Target, excisionase: MNNVIQLSPNEWVCESVLIAVTGLKPGTILRARKECWMVGREYIHVSPDGNPKPSSECMYNRKAVDAWVTSMKNKQPG

Starting antibody Fv, numbered sequentially along VH and VL: VH: QVQLVQSGAEVKKPGASVKVSCKAFGYIFLQTYAHWVRQAPGQGLEWVGWISILEGKTNYAQKFQGRVTMTRDTSISTAYMELSRLRSDDTAVYYCARDLFLTLALAIWGQGTMVTVSS VL: DIQMTQSPSSVSASVGDRVTIACRASESVFDYLNWYQQRPGKAPQLLIYAADNLESGVPSRFSGSGSGTDFTLTINSLQPEDFATYYCQQYFTRRFTFGGGTKLEIK

A model of the two together, with the target as the first chain:
């Protein structure tokens, strides 16, 4: 069993799964895309025709979002 | 193979503006960024900013806020950087660079554009 | 903004030597750290991305390590063409930042 392909640490999930695993609310995710996150790092647009537009549905990188959430620990009051 | 070709050297007076272009040849994924990085003579690399090709969003280093504008025209695979109110310490080689898909690493660099600002 | 500090600022070494270059971030950048090589008069070239991933076409004598705040670029068995300046660069935040560079001179 030396040909097992490890899933990438850049595992991409839909918004509902991201909410479920992180507890982030939809409004927080939207603001983060606008103000904090970068396309190709935390999120990417997807479309069935292979030609996503800025309005197209997003998929999210769990590792990148977790790193961002972890960075908030150092900014907590108290 | 992807290549970035930049516009030619510019000589400007203080107070003027410069607009540098960067045309991409070959396939580049739309969900990437065009970056501008400058290097003054004998100095290190200084990040100026990026523009997202798909979304058109920009982000600039604090020292360039209000003086730099980055745009792109996806129909001709070209990114632009305009720097206004030039001063002598803006004299530098200005590089464009593109990241590859999902790495956000500046894998592809243009040849650089020398911008000289002299009074 | 995250400050990136490289050390040493310059180093002289002989062909065949092992050289290490350090890069420290002012706060955690996780593994979002790239390394670049710039030969005199040339554009920079990507060597390593995401702390330890070797870019295609880069010789295996180059390697990267580290995470969080402390990173190292290692060149095993230094070659004459490795005379260059090396830069680290974080991309964890939206405003990317470069280290000050390390100039490697061959004796």
């Amino acid at each position: 069993m030396n040909n097992v392909i490890q899933l990438s640490p850049n595992e991409w999930v839909c918004e509902s799964v991201l909410i479920a695993v992180t507890g982030l609310k939809p409004g927080t995710i939207l603001r983060a895309r606008k103000e904090c996150w970068m396309v190709g790092r935390e999120y990417i647009h997807v479309s069935p025709d292979g030609n996503p537009k800025p309005s197209s549905e997003c998929m999210y990188n769990r590792k990148a979002v977790d790193a961002w959430v972890t960075s908030m620990k150092n900014k907590q009051p108290g | 193979q992807v290549q970035l070709v930049q516009s030619g050297a510019e000589v400007k007076k203080p107070g003027a503006s410069v607009k540098v272009s960067c045309k991409a040849f070959g396939y580049i994924f739309l969900q990437t960024y065009a970056h501008w990085v400058r290097q003054a003579p004998g100095q290190g690399l200084e990040w100026v900013g990026w523009i997202s090709i798909l979304e058109g969003k920009t982000n600039y280093a604090q020292k360039f806020q209000g003086r730099v504008t980055m745009t792109r025209d996806t129909s001709i695979s070209t990114a632009y950087m305009e720097l206004s109110r030039l001063r002598s310490d803006d004299t530098a080689v200005y590089y464009c660079a593109r990241d590859l898909f999902l790495t956000l690493a500046l894998a592809i660099w243009g040849q650089g554009t020398m911008v000289t600002v002299s009074s | 903004d995250i400050q990136m500090t490289q050390s040493p600022s310059s180093v002289s070494a002989s062909v065949g030597d092992r050289v290490t270059i350090a890069c420290r971030a002012s706060e955690s950048v996780f593994d979002y750290l790239n390394w670049y090589q710039q030969r005199p008069g040339k554009a920079p070239q990507l060597l390593i991305y995401a702390a330890d991933n070797l870019e295609s076409g880069v010789p295996s004598r180059f390697s990267g390590s580290g995470s969080g705040t402390d990173f190292t670029l290692t060149i095993n068995s230094l070659q004459p063409e490795d005379f260059a300046t090396y830069y680290c660069q974080q991309y964890f935040t939206r405003r990317f930042t470069f280290g000050g560079g390390t100039k490697l001179e061959i004796k």

Every complex described here was modeled, and every binding outcome is a prediction, not a measurement.

The first variant combined VH E55D with VL R94Y and was predicted to perform like its parent, the starting design. In CDR-H2, the shorter aspartate lost the glutamate's hydrogen bonds to target Y43 and H45. In CDR-L3, the tyrosine traded a hydrogen bond to the target K34 backbone for one to E42 and lay against W37 and R41. Gains and losses may have cancelled, and neither mutation was kept.

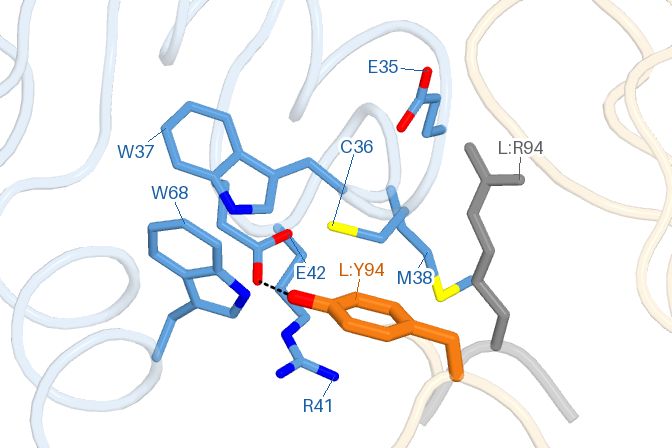
VL R94Y beside target W37, M38, R41 and E42, with the old side chain gray, the new one orange and target residues blue. Only one of the repeated predictions is pictured each time, with dashes for its possible hydrogen bonds; some don't hold up in repeat predictions, and the text doesn't count them.

VH S52A with VL F30I rendered the binder more potent in the prediction, and this variant became the parent. VH position 52 made no steady target contact as either residue. In CDR-L1, isoleucine kept the phenylalanine's contact with target A67 but gave up T70, while VH E55 gained packing against target H45. These small shifts do not clearly explain the gain.

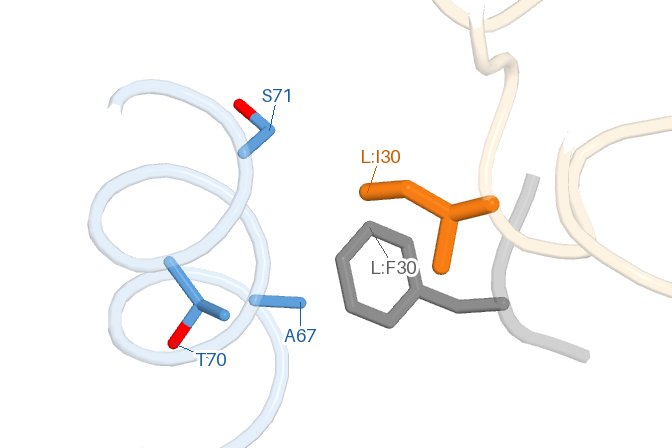
VL F30I near target A67, T70 and S71.

For predicted binding, VH Y33F with VH E55A was detrimental. Phenylalanine still covered target M38 and V39 but had no hydroxyl to bond to the V39 backbone. Alanine touched target P54 and abandoned the hydrogen bonds to Y43 and H45. Stripping polar groups from both positions probably accounted for the decline.

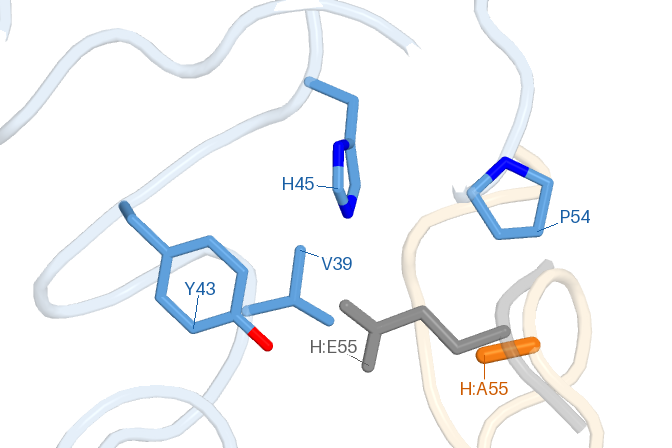
VH E55A with target V39, Y43, H45 and P54.

For VH F101I with VL E27W, computed binding held steady, and the parent stayed. Neither residue at VH 101 engaged the target consistently. The tryptophan replaced a salt bridge to target K75 with packing on N74 and K75, apparently an even exchange.

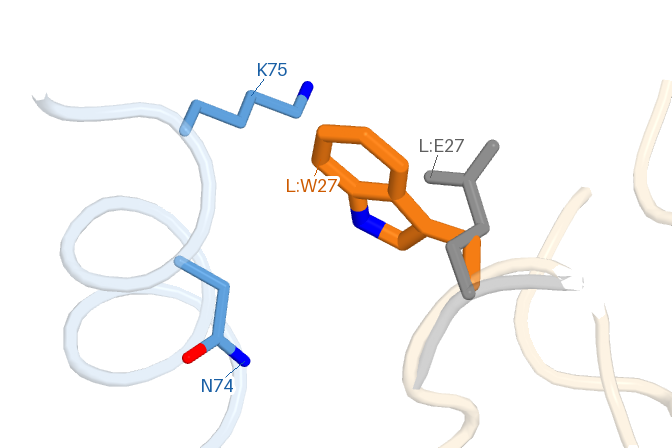
VL E27W beside target N74 and K75.

Once VL Y91D and VL F92V were introduced, expected binding increased, and both were carried forward. The aspartate kept the backbone hydrogen bond from VL 91 to target R41 and added a salt bridge to it. The valine lost its predecessor's backbone bond to R41 and contact with target S71, while nearby VL R94 gained bonds to the target backbone at C36 and W37. Pairing the arginine's charge is an attractive explanation, though the two mutations were not separated.

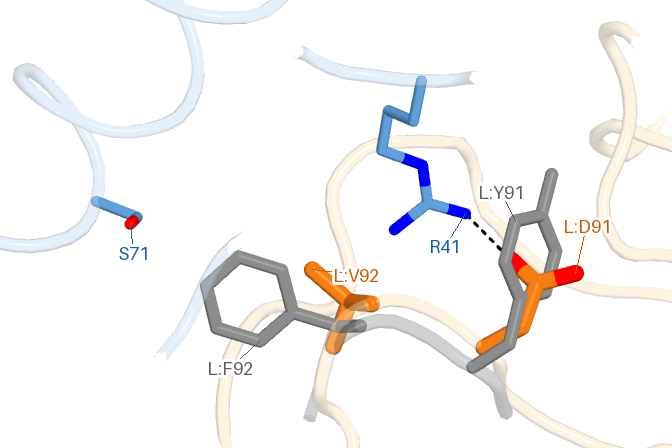
VL Y91D and VL F92V with target R41 and S71.

A variant carrying VH L102R, VL I30P and VL F96L was predicted to underperform the new parent. VH L102 had grazed target W12 and G40, VL I30 had rested on target A67, and VL F96 on target M38. None of the replacements held a steady contact, so the cost may have been spread over several small hydrophobic patches.

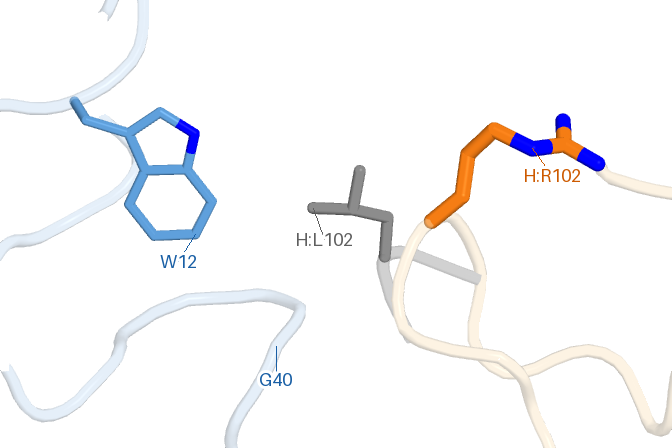
VH L102R near target W12 and G40.

VH Y33N with VH L104F left the modeled binder far less potent. Asparagine preserved the hydrogen bond to the target V39 backbone but no longer packed against that residue, and phenylalanine kept target R41 while losing M38. VL R94 also lost its bonds to the target backbone at R33, K34 and C36, suggesting that a poorer fit around M38 and V39 disturbed the neighboring contacts.

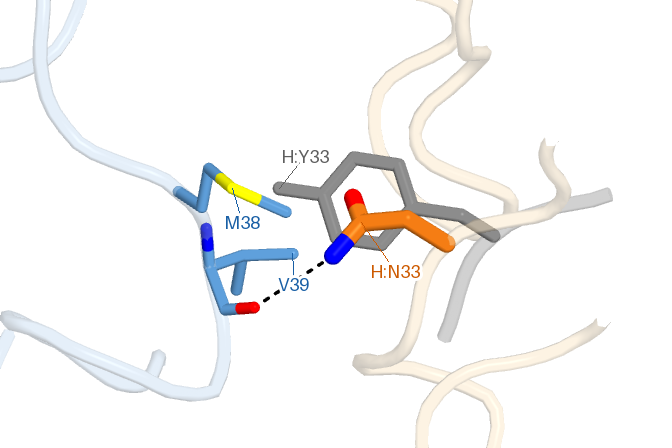
VH Y33N beside target M38 and V39.

For computed binding, the combination of VH E55F, VL V92I and VL R94S was severely detrimental. In the parent, VL R94 donated hydrogen bonds along the target backbone from R33 to W37, where a helix ends and would be expected to expose carbonyls. Serine scarcely reached this stretch. The phenylalanine found packing on target H45 and P52 through P54 but forfeited the bonds to Y43 and H45. Isoleucine's restored backbone bond to target R41 evidently could not compensate.

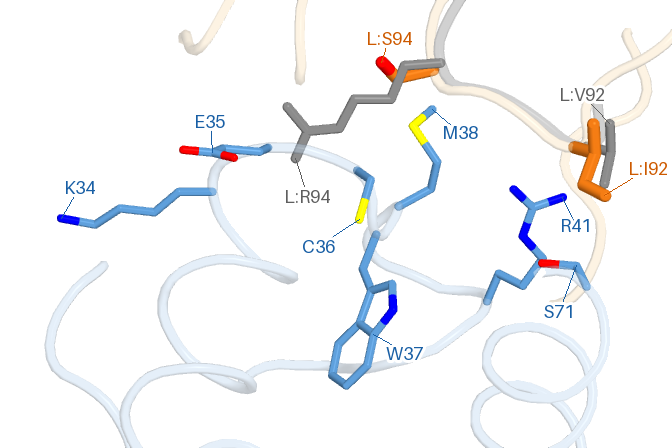
VL R94S and VL V92I with target K34 through M38, R41 and S71.

For VH Q31W, VH L104W and VL D91E together, predicted binding was far lower. The variant could not be placed reliably on the target, so its contacts are unknown. In the parent, VH Q31 bonded to the target H45 backbone, VH L104 lay against target M38 and R41, and VL D91 paired with R41. Enlarging all three may have overcrowded the site.

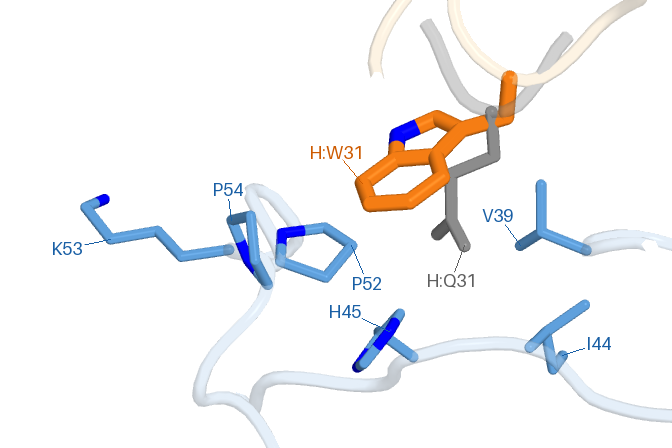
VH Q31W with target V39, I44, H45 and P52 through P54.

With VH L54V and VL R94Q in place, binding was expected to decrease relative to the parent. Valine kept target P54 and added K53. Glutamine retained the arginine's packing and its bonds to the target backbone at K34 and W37, but not those at R33, E35 and C36. A neutral amide probably caps that helix end less well than a charged guanidinium.

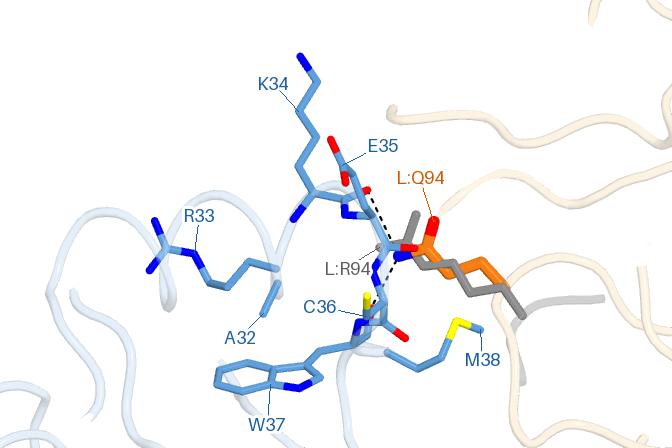
VL R94Q along target A32 through M38.

Pairing VH L54W with VL D91S gave a binder predicted to fall short of the parent. Tryptophan spread from target P54 onto H45 and K53, but its neighbor VH E55 lost its bonds to target Y43 and H45. Serine kept the backbone bond to target R41 without the salt bridge. Either polar loss could have outweighed the added packing.

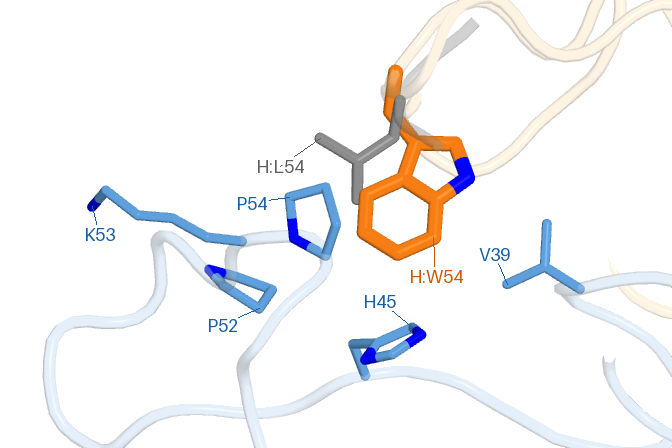
VH L54W beside target H45, K53 and P54.

VH Y33W with VH L54W made the binder far less potent in the prediction, and no trustworthy arrangement of the complex emerged. The tyrosine had fitted against target M38 and V39 and bonded to the V39 backbone, while the leucine had touched target P54. Two indoles may simply have been too bulky here.

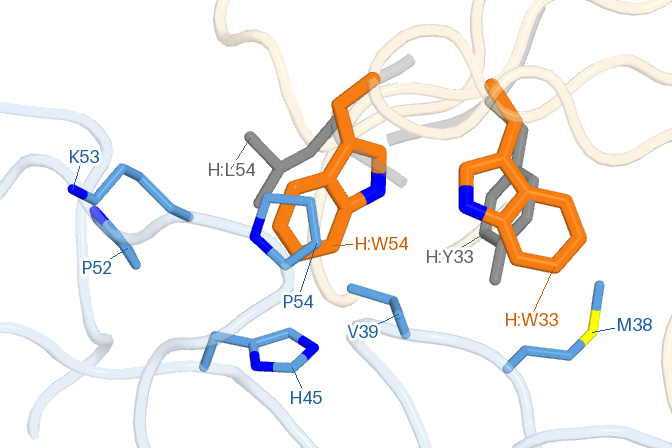
VH Y33W and VH L54W with target M38, V39, H45 and P54.

For modeled binding, VH W50V with VL Y32W and VL R94M was highly damaging. Valine lost the contact that VH W50 had made with target M38, whereas the new VL tryptophan still met target R41. Methionine, with no side-chain donor, kept only M38 and none of the arginine's hydrogen bonds. The binder also shifted on the target, plausibly because two supports weakened together.

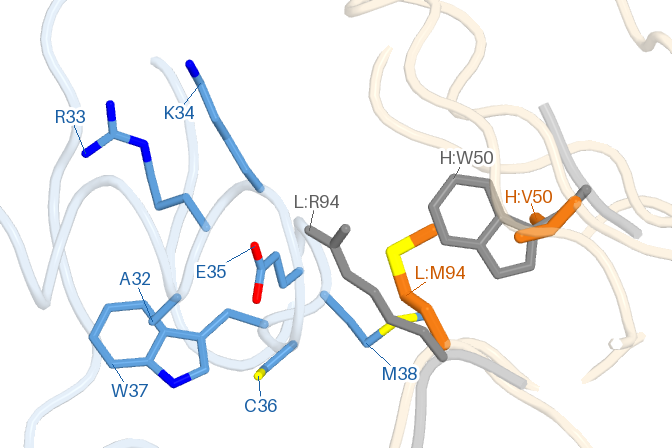
VL R94M and VH W50V with target A32 through M38.

For VH F29V with VH E55F, expected binding was lower. Valine withdrew from target I44, and the new phenylalanine lay against target V39, H45 and P54 in place of hydrogen bonding to Y43 and H45. VH K57 also lost its bond to the target R33 backbone. Again, a ring seemed a poor substitute for the glutamate.

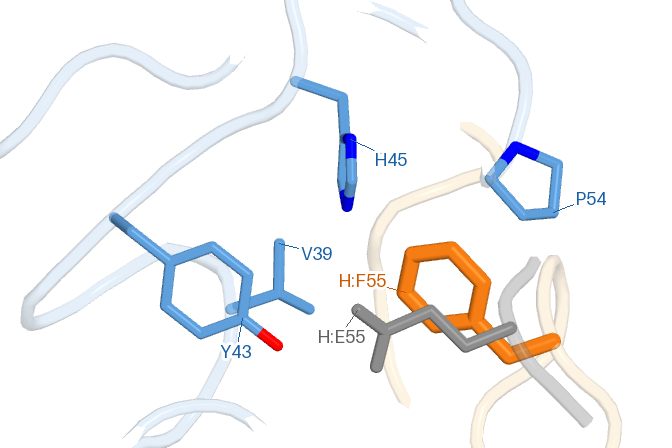
VH E55F among target V39, Y43, H45 and P54.

Once VH F29S, VH D99N and VH T103S were made, predicted binding rose, and this variant became the parent. Serine at VH 29 gave up target I44, and the two CDR-H3 positions had no steady target contact before or after. Their neighbors changed, however: VH L102 settled onto target W12 and G40 as VH F101 left G40. The benefit may have come indirectly, through the seating of CDR-H3, but cannot be assigned to one mutation.

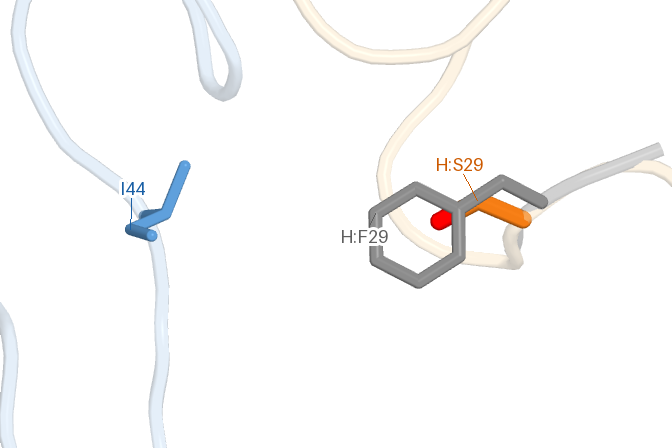
VH F29S near target I44.

The variant with VH Q31K and VH F101Y was predicted to perform far below this parent. The glutamine had packed against target V39 and H45 and bonded to the backbone of H45, in a strand, while the phenylalanine now rested on adjacent I44. A new charge and hydroxyl might have disrupted that fit, but the variant's placement was too uncertain to tell.

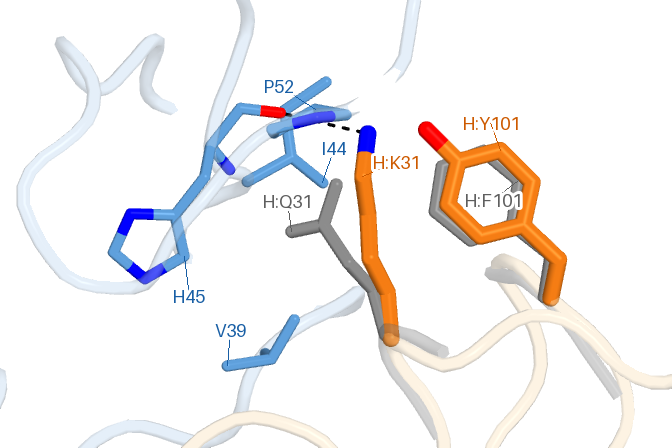
VH Q31K and VH F101Y with target V39, I44, H45 and P52.

VH L102I with VL Y32F sharply reduced the binder's computed potency. Leucine had reached target L7, W12 and G40, whereas isoleucine only brushed G40. Phenylalanine preserved the tyrosine's packing on target R41. Branching closer to the backbone may have kept VH 102 from its hydrophobic patch, although a cost from the missing VL hydroxyl cannot be excluded.

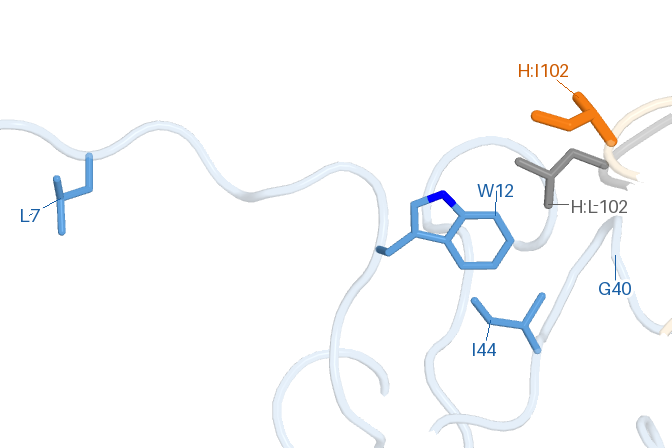
VH L102I with target L7, W12, G40 and I44.

For predicted binding, VH W50V with VH L104Y was strongly detrimental. Tyrosine kept the leucine's contacts with target M38 and R41 and added a bond to the G40 backbone. But valine again failed to reach M38, and VL R94 lost its hold on target C36 and M38. The new hydrogen bond apparently counted for less than the packing around that methionine.

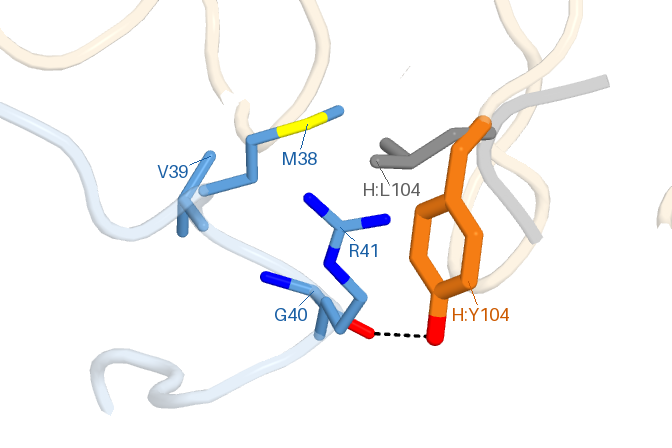
VH L104Y beside target M38 through R41.

The best design overall carried VH F29S, S52A, D99N and T103S with VL F30I, Y91D and F92V. It was predicted to bind far better than the start, with a confidently modeled interface.

Its sequence: VH: QVQLVQSGAEVKKPGASVKVSCKAFGYISLQTYAHWVRQAPGQGLEWVGWIAILEGKTNYAQKFQGRVTMTRDTSISTAYMELSRLRSDDTAVYYCARNLFLSLALAIWGQGTMVTVSS VL: DIQMTQSPSSVSASVGDRVTIACRASESVIDYLNWYQQRPGKAPQLLIYAADNLESGVPSRFSGSGSGTDFTLTINSLQPEDFATYYCQQDVTRRFTFGGGTKLEIK

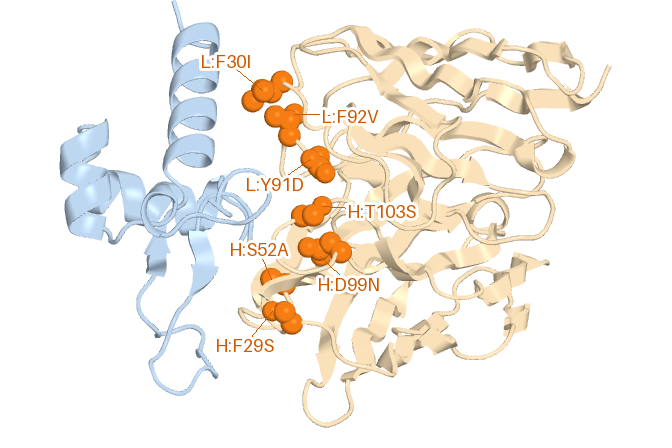
The whole final complex, with the target pale blue, the binder pale orange and side chains that differ from the start as orange spheres.

Taken together, the predictions favored a binder that surrounds the target's M38 to R41 loop and anchors itself with polar contacts on either side. Around target M38, that meant aromatics at VH Y33, VH W50 and VL F96 and a modestly sized leucine at VH 104. At target R41, it meant a carboxylate at VL 91, with VL Y32 alongside. The preferred anchors were arginine at VL 94 for the target backbone from R33 to W37, glutamine at VH 31 for the target H45 backbone, and glutamate at VH 55 for target Y43 and H45. Leucine at VH 102 covered the patch at target L7 and W12.

The models generally disfavored enlarging VH 31, 33, 54 or 104, shrinking VH W50, replacing VH L102, or trading hydrogen bonds and the R41 salt bridge for extra packing. They accommodated smaller side chains at VH 29, VL 30 and VL 92. Because every variant combined mutations, each of these single-position preferences remains an inference.